# Nanobody design against a Colwellia DUF4426 protein

The target is a DUF4426 domain-containing protein from Colwellia, and the sequence used may represent one domain of it. The site lies mainly on beta strands, where small hydrophobic side chains sit among polar and charged ones. All structures and binding effects described here were computed rather than measured, and may be mistaken.

Target sequence: MKYITAIVFSFLSLNVIAEDGLVTQFVITKTIKISEESETRQIYNNAVLVNFNDVHSIDFKGQYTFKITTRTDDFKKVNLLINLKDISTGKPYYVGGHAMDLTVGDSASFELNHSNTNITYSVQLDTSYGKLP

Starting nanobody: QVQLQESGGGLVQAGGSLRLSCAASGTISGINITGWYRQAPGKEREFVATIFSNGNILYADSVKGRFTISRDNAKNTVYLQMNSLKPEDTAVYYCAVRRLGGGFRKYWGQGTQVTVSS

Predicted starting complex, target first:
Amino acid sequence: MKYITAIVFSFLSLNVIAEDGLVTQFVITKTIKISEESETRQIYNNAVLVNFNDVHSIDFKGQYTFKITTRTDDFKKVNLLINLKDISTGKPYYVGGHAMDLTVGDSASFELNHSNTNITYSVQLDTSYGKLP
Amino acid sequence: QVQLQESGGGLVQAGGSLRLSCAASGTISGINITGWYRQAPGKEREFVATIFSNGNILYADSVKGRFTISRDNAKNTVYLQMNSLKPEDTAVYYCAVRRLGGGFRKYWGQGTQVTVSS
Repeated sequence: MKYITAIVFSFLSLNVIAEDGLVTQFVITKTIKISEESETRQIYNNAVLVNFNDVHSIDFKGQYTFKITTRTDDFKKVNLLINLKDISTGKPYYVGGHAMDLTVGDSASFELNHSNTNITYSVQLDTSYGKLP
Repeated sequence: QVQLQESGGGLVQAGGSLRLSCAASGTISGINITGWYRQAPGKEREFVATIFSNGNILYADSVKGRFTISRDNAKNTVYLQMNSLKPEDTAVYYCAVRRLGGGFRKYWGQGTQVTVSS
């Protein structure tokens, strides 16, 4: 009885789930406020392909460490936890984290403010399916 | 407000080539990110390729080395050159564009059919 139910569930999900992952395309805008009248803006964009229901940490050398945790029951509605480190200066520091719920195919945006600093990070995400290697 | 029109789909034998076009009309100023996606019958729409406003390009692993995305800013057109086509590339191909710094709305084209026969 247990094995029959497991076989049916595994068969129904095996090819689709084993081949499909989450593509997260991102744009990070780092804004450094120099004065009330002056700021600089640095834009970085890239993407990751990750498994559902997993934790991935990816270093984009000289730029950011992007950590993404995904949780989903149906592979459509996903809870995402994003953690960001800025590694652009040789002294990496933790920028912050943000959790959100979305449907795959959605875009989202959030800001992370480094406490007691003049630096703000804006993150835009776009999600889609992609085939795992 | 952006409107997108895909073209260039069709029937081709395996190993053949097609070039898709995504022509944009309306306001496209600002930072634009244009992507190609595809959907086979009974499957979810999946990522194919993206070109960012700064010229960075991303490909799905399944098309890397065979497909090339490019942009002609003078014509407000993004292209997908598809070489070494396989039957598993058969799908409706969609382009989509979004702006950085505006709303999070993606604007989709109507899709163009690509059919690769064995």

Residues are numbered sequentially along each chain, without an antibody numbering scheme. In the starting model, the nanobody's CDR2 lay against target Gln25, Asn45 and Ala47, while CDR3 reached target Val27, Gln124 and Asp126. The framework also took part: its Tyr37 hydrogen-bonded to target Gln25, Glu44 formed a salt bridge with target Lys76, and Phe47 made a backbone hydrogen bond with target Tyr129.

## CDR1 and the middle of CDR3

The first candidate changed Ile28 to Thr in CDR1, and predicted affinity decreased. Neither side chain made steady contact with the target. Elsewhere, the nanobody's Asn56 lost its hydrogen bond to target Asn45, while its Ile33 gained contact with target Val27. Any effect was presumably indirect, and the change was dropped.

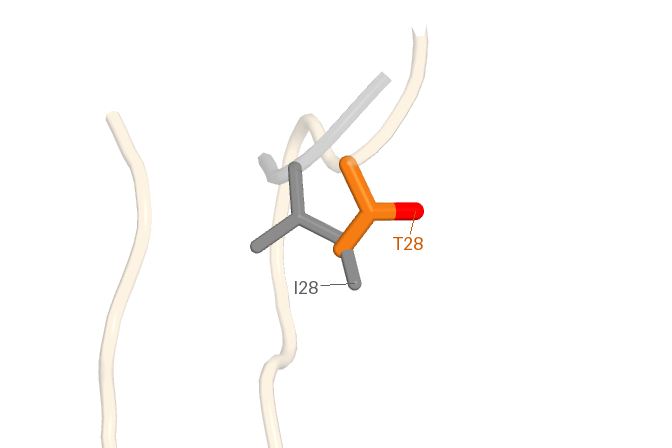
Ile28 to Thr, with the old side chain in gray and the new in orange; target residues, blue in these close-ups, are too distant to appear. The close-ups each come from a single predicted structure, whose polar contacts are dashed; the discussion ignores those that don't recur across predictions.

Changing Leu100 to Ser in CDR3 was predicted to impair binding severely. The leucine had rested against target Val27 and Gln124, and with serine the nanobody could not be placed reliably. A small hydroxyl side chain probably could not replace that nonpolar surface.

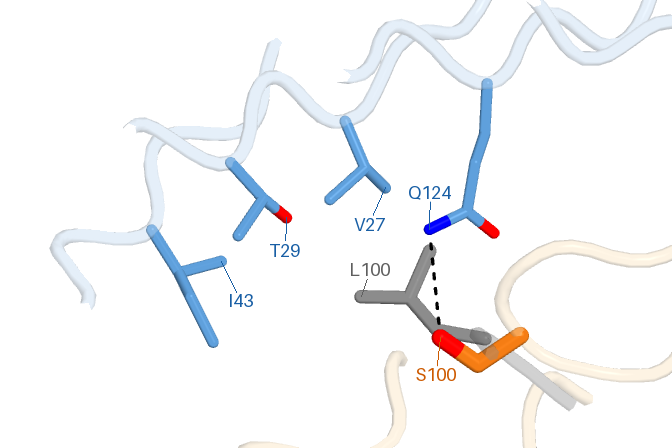
Leu100 to Ser, with target Val27, Thr29, Ile43 and Gln124.

The next candidate combined Leu100 to Phe, Gly101 to Asn and Lys106 to Tyr, and predicted binding was greatly reduced. No dependable model of the complex emerged. These CDR3 changes put a ring in the leucine's place, enlarged a glycine that grazed target Gln124, and removed the charge that paired with target Asp126. Their separate effects could not be distinguished.

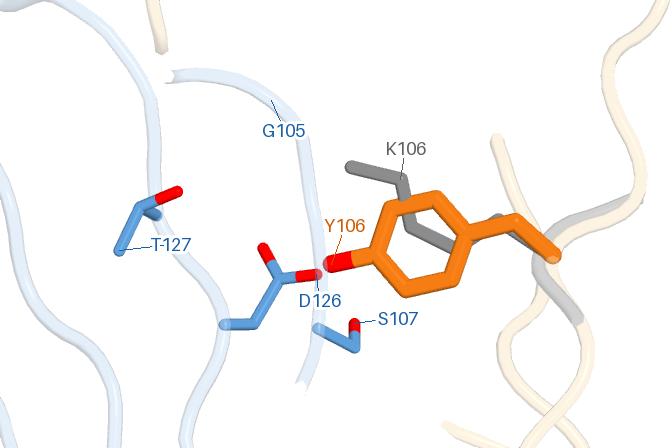
Lys106 to Tyr, overlaid on the earlier design's pose, with target Gly105, Ser107, Asp126 and Thr127.

## The contacts with target Asn45 and Asp126

Phe52 to Leu, in CDR2, was predicted to destabilize the complex greatly. The phenylalanine had lain against target Asn45, and without it the binding geometry became uncertain. Since leucine is also hydrophobic, the ring's size or flat face may have mattered more than hydrophobicity alone.

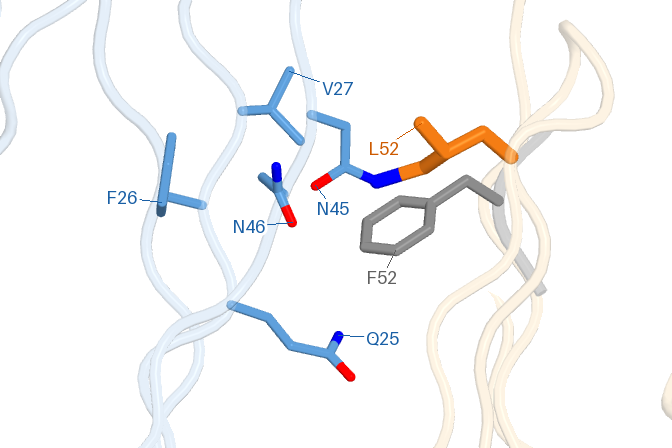
Phe52 to Leu, with target Gln25, Phe26, Val27, Asn45 and Asn46.

With Lys106 to Arg in CDR3, predicted affinity decreased sharply. The lysine had formed a salt bridge with target Asp126, but the arginine candidate had no reliable placement. The positive charge was preserved, which suggests that the larger guanidinium group fitted this position poorly.

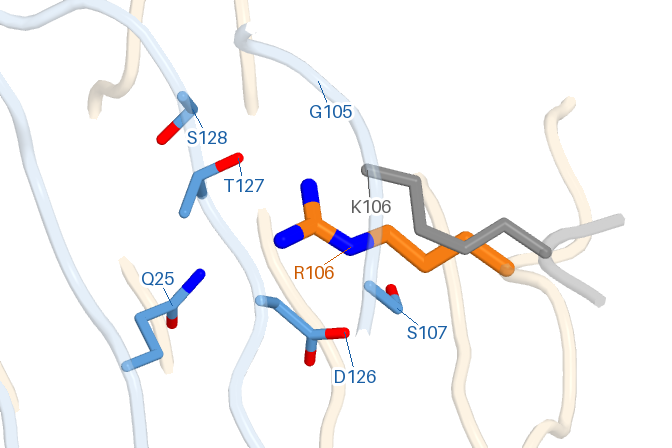
Lys106 to Arg, with target Ser107, Asp126, Thr127 and Ser128.

Phe52 to Ser and Asn54 to Gln in CDR2, together with Phe104 to Lys in CDR3, were predicted to impair binding greatly. The first two residues had contacted target Asn45, and Phe104 had covered target Ala108, Ser109 and Gln124. No trustworthy arrangement remained. Losing aromatic surface in both loops was a plausible cause, although no one change was isolated.

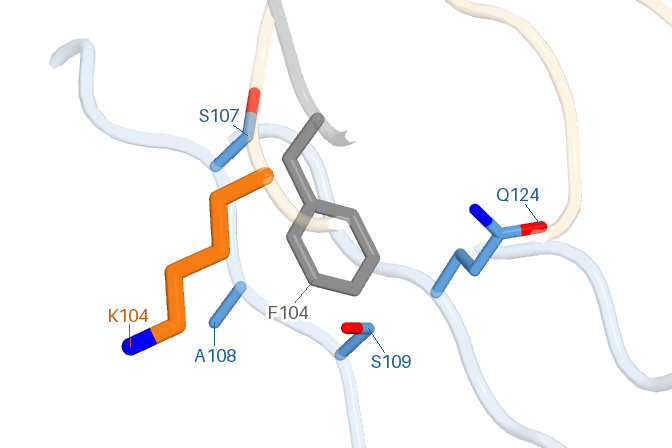
Phe104 to Lys, with target Ser107, Ala108, Ser109 and Gln124.

For Asn54 to Asp, Leu100 to Pro and Lys106 to Arg together, predicted binding was again much reduced, and the complex could not be modelled with confidence. The changes affected the hydrogen bond to target Asn45, the packing on target Val27 and the salt bridge to target Asp126. Arg106 had already done comparable harm alone, so little could be learned about the other two. The starting nanobody remained the best design so far.

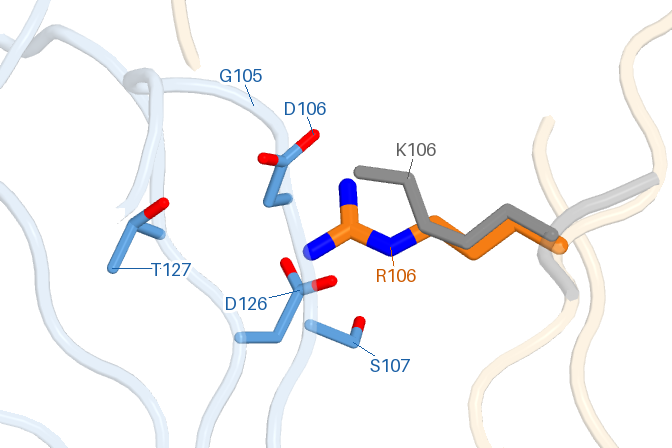
Lys106 to Arg, superimposed on the earlier design's pose, with target Gly105, Asp106, Ser107, Asp126 and Thr127.

## The CDR3 backbone and the flank of CDR2

When Gly101 was changed to Ser in CDR3, predicted affinity increased greatly. The glycine had only brushed target Gln124, and the serine made no steady contact, so direct interactions did not explain the gain. Serine allows fewer backbone conformations and may have steadied the loop. An unfavorable approach between framework Arg38 and target Lys131 also disappeared. This candidate became the best design so far.

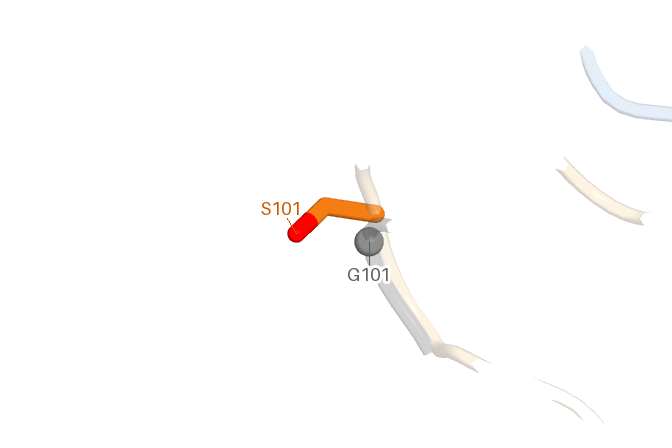
Gly101 to Ser, with no target residue near enough to be drawn.

On that background, Leu58 to Phe in CDR2 was predicted to impair binding. The leucine had touched target Asn46, whereas the ring lay on target Ala47 and Val48. Meanwhile the nanobody's Arg98 and Arg99 lost hydrogen bonds to target Gln124, and its Glu46 came near the like-charged target Asp20. These costs may have outweighed the new packing, and the candidate was set aside.

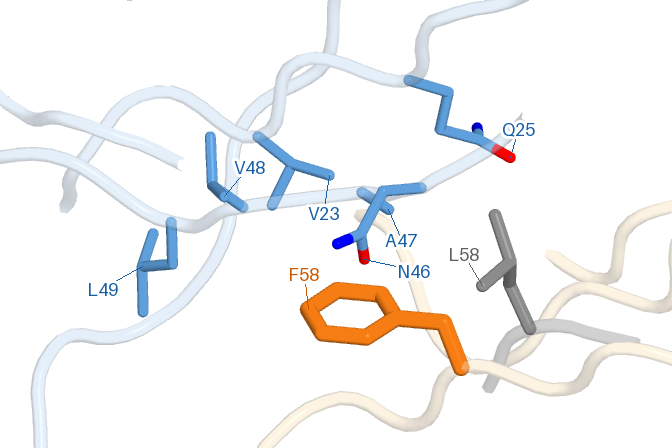
Leu58 to Phe, with target Val23, Gln25, Asn46, Ala47, Val48 and Leu49.

A large decrease in predicted affinity followed Thr50 to Tyr, Asn54 to Gln and Leu58 to Tyr, all in CDR2. Thr50 had hydrogen-bonded to target Gln25, Asn54 had lightly touched target Asn45, and Leu58 had met target Asn46. All three replacements were larger, so crowding might explain why no credible pose was found.

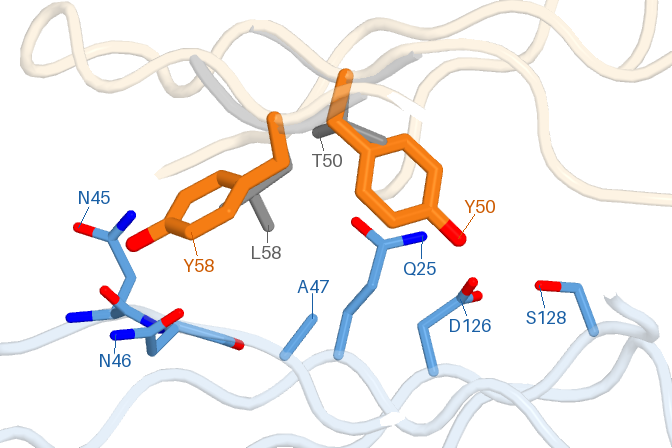
Leu58 to Tyr and Thr50 to Tyr, laid onto the earlier design's pose, with target Gln25, Asn45, Asn46 and Ala47.

Asn54 to Asp and Leu58 to Phe in CDR2, combined with Arg98 to His in CDR3, were predicted to stabilize the complex. The nanobody shifted on the target. Its Asp54 hydrogen-bonded to target Asn45, whose amide can donate to a carboxylate, and its Phe58 covered target Asn46 and Ala47. His98 exchanged arginine's salt bridge with target Asp126 and hydrogen bond to Gln124 for hydrogen bonds to target Ser107 and Asp126. In CDR1, Ile31 and Ile33 gained packing on target Val27 and Gln25, respectively.

Phe58 had been unfavorable alone, so the gain belonged to the combination. All three changes joined Ser101 in the best design so far.

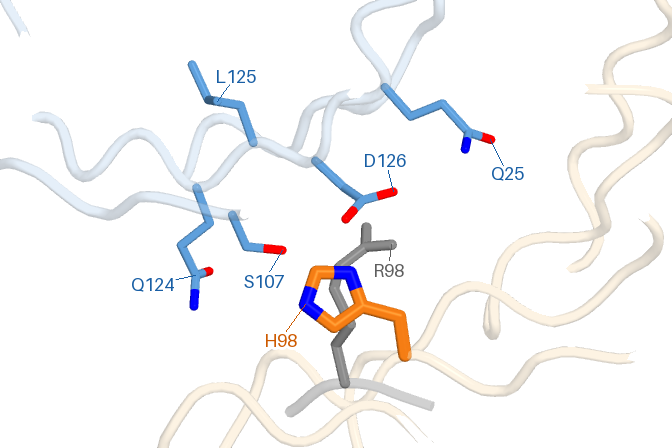
Arg98 to His, with target Gln25, Ser107, Gln124, Leu125 and Asp126.

## The surface around target Val27 and Asn45

With Leu100 to Val, predicted binding was essentially unchanged. The shorter CDR3 side chain still packed against target Gln124, although the contact with target Val27 and a backbone hydrogen bond to Gln124 were lost. A branched aliphatic residue apparently sufficed in this background. With no clear advantage to valine, leucine was retained.

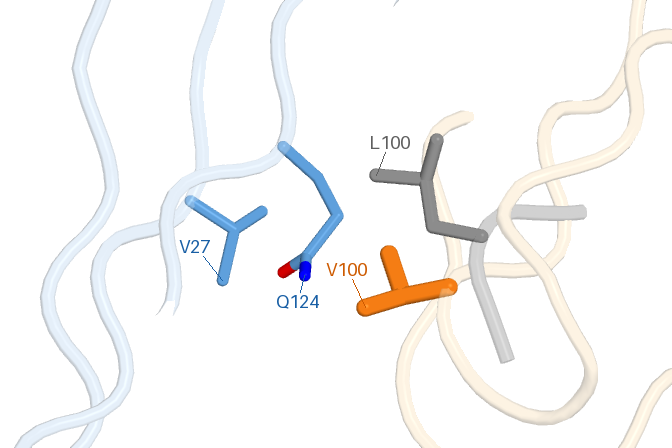
Leu100 to Val, with target Val27 and Gln124.

Changing Asn56 to Ser in CDR2 decreased predicted affinity. The asparagine had both packed against target Asn45 and hydrogen-bonded to it, whereas serine scarcely reached it. The shorter side chain probably could not span the gap, and asparagine was kept.

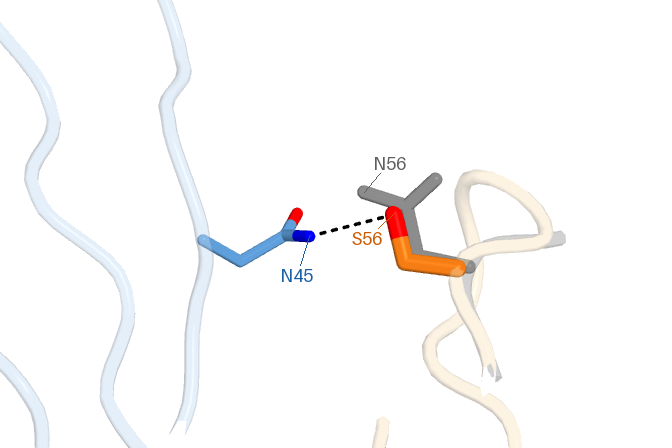
Asn56 to Ser, with target Asn45.

Phe52 to Ser, now tested alone, was predicted to destabilize the complex substantially. The serine hydrogen-bonded to target Asn45 but gave up the ring's packing on that residue and on target Val27. The nanobody's Thr50 also lost its hold on target Gln25, and its Ile31 left target Val27. As with leucine earlier, the result suggested that the ring supported a wider patch of contacts.

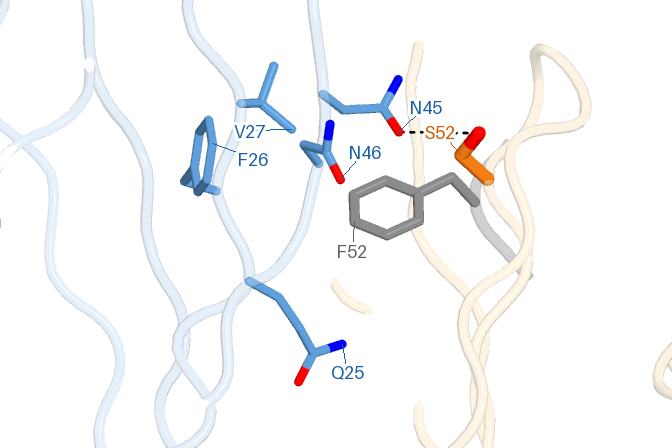
Phe52 to Ser, with target Gln25, Phe26, Val27, Asn45 and Asn46.

Predicted binding was greatly reduced by Ile28 to Thr, Asn56 to Asp and His98 to Arg together. The nanobody's residue 28 still made no steady contact, and Asp56 lost the hydrogen bond to target Asn45. Arg98 restored the salt bridge with target Asp126, but the nanobody's Phe104 lost contact with target Ala108. The regained charge pair did not rescue the combination, and no single change could be blamed.

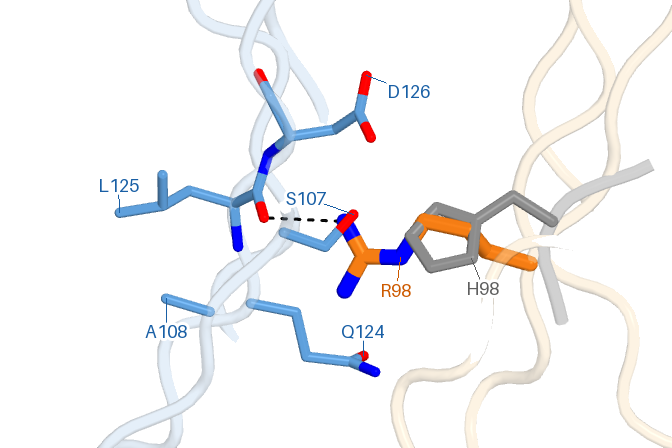
His98 to Arg, with target Ser107, Ala108, Gln124, Leu125 and Asp126.

Ile31 to Arg, Phe52 to Leu and Phe104 to Tyr, one change in each CDR, were predicted to impair binding severely. The nanobody's Ile31 and Phe52 had shared target Val27, while its Phe104 had lain across target Ser107, Ala108 and Ser109. The candidate's orientation was left unresolved. Charge beside a valine seemed a poor match, but Leu52 had been damaging by itself and might have accounted for the loss.

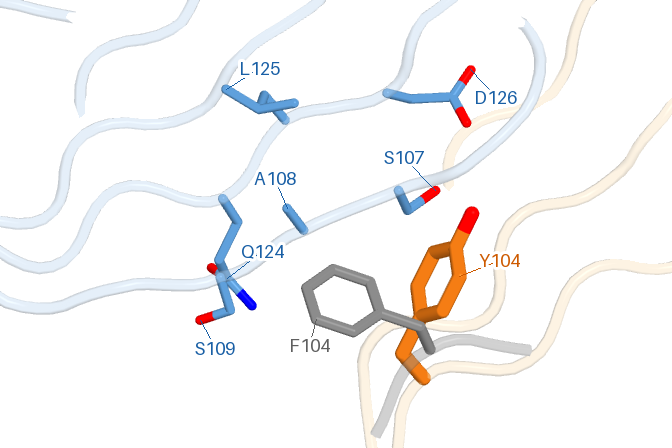
Phe104 to Tyr, placed on the earlier design's pose, with target Ser107, Ala108, Ser109 and Gln124.

## Hydrogen bonds from CDR3 and CDR2

His98 to Ser in CDR3 was predicted to improve binding. Serine kept a hydrogen bond to target Asp126, while giving up histidine's packing there and its bond to target Ser107. Elsewhere, the nanobody's Ile31 gained contact with target Gln124, Phe52 with target Gln25, and Phe104 with target Leu125. The small hydroxyl side chain may have satisfied the carboxylate while letting the loops settle closer. This became the best design so far.

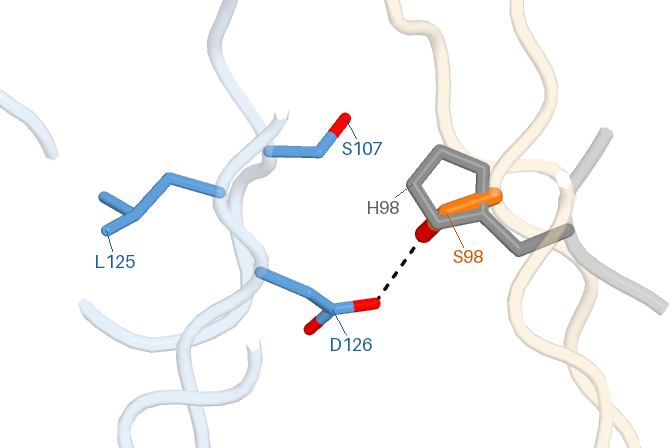
His98 to Ser, with target Ser107, Leu125 and Asp126.

With Asp54 to Ser in CDR2, predicted affinity decreased markedly. Both residues hydrogen-bonded to target Asn45, so the local contacts did not explain the size of the loss. Farther away, the nanobody's Ile31 left target Gln124 and its Lys106 lost a bond to the backbone of target Thr127, suggesting a subtle change in seating. Aspartate was retained.

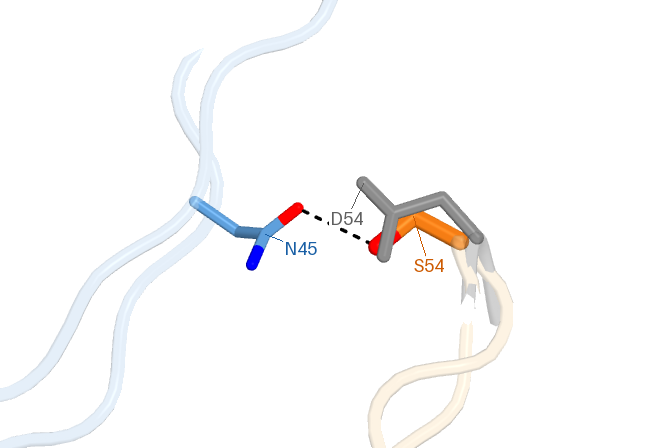
Asp54 to Ser, with target Asn45.

## The complete interface

The best design overall carried Asn54 to Asp, Leu58 to Phe, Arg98 to Ser and Gly101 to Ser. Its interface was modelled with confidence, and its predicted binding was greatly improved over the start.

Final nanobody: QVQLQESGGGLVQAGGSLRLSCAASGTISGINITGWYRQAPGKEREFVATIFSDGNIFYADSVKGRFTISRDNAKNTVYLQMNSLKPEDTAVYYCAVSRLSGGFRKYWGQGTQVTVSS

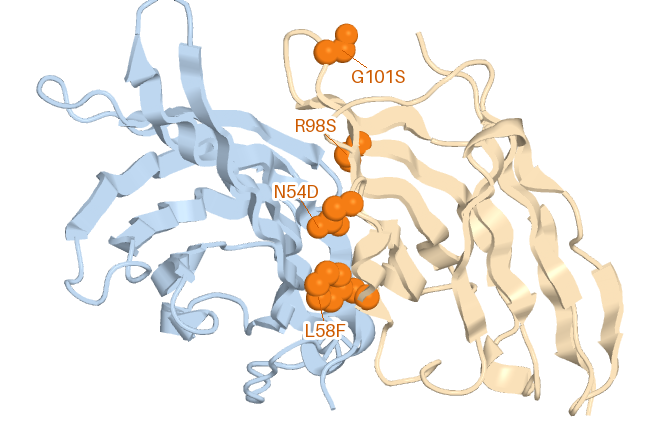
The final complex, with the target in pale blue, the nanobody in pale orange and side chains that differ from the start as orange spheres.

## What the target wants from a binder

The predictions favored nonpolar packing across the target's strands. Nanobody position 52 called for phenylalanine over target Gln25, Val27 and Asn45, and position 100 for leucine or valine against target Gln124. Phe104 covered target Ser107 to Ser109, Gln124 and Leu125, although it was never changed alone. Phe58 was favored only in combination. The unchanged framework added Tyr37 at target Gln25, Phe47 at target Val23 and Tyr129, and a salt bridge from Glu44 to target Lys76.

Polar contacts appeared to depend on size and reach. Target Asn45 was best served by the nanobody's Asp54 and Asn56, and target Asp126 by a small hydroxyl at position 98 with lysine at 106. Serine was preferred to glycine at 101 despite making no steady contact. The predictions argued against leucine or serine at 52, serine at 54, 56 or 100, threonine at 28, and arginine at 106, even though it preserved the charge.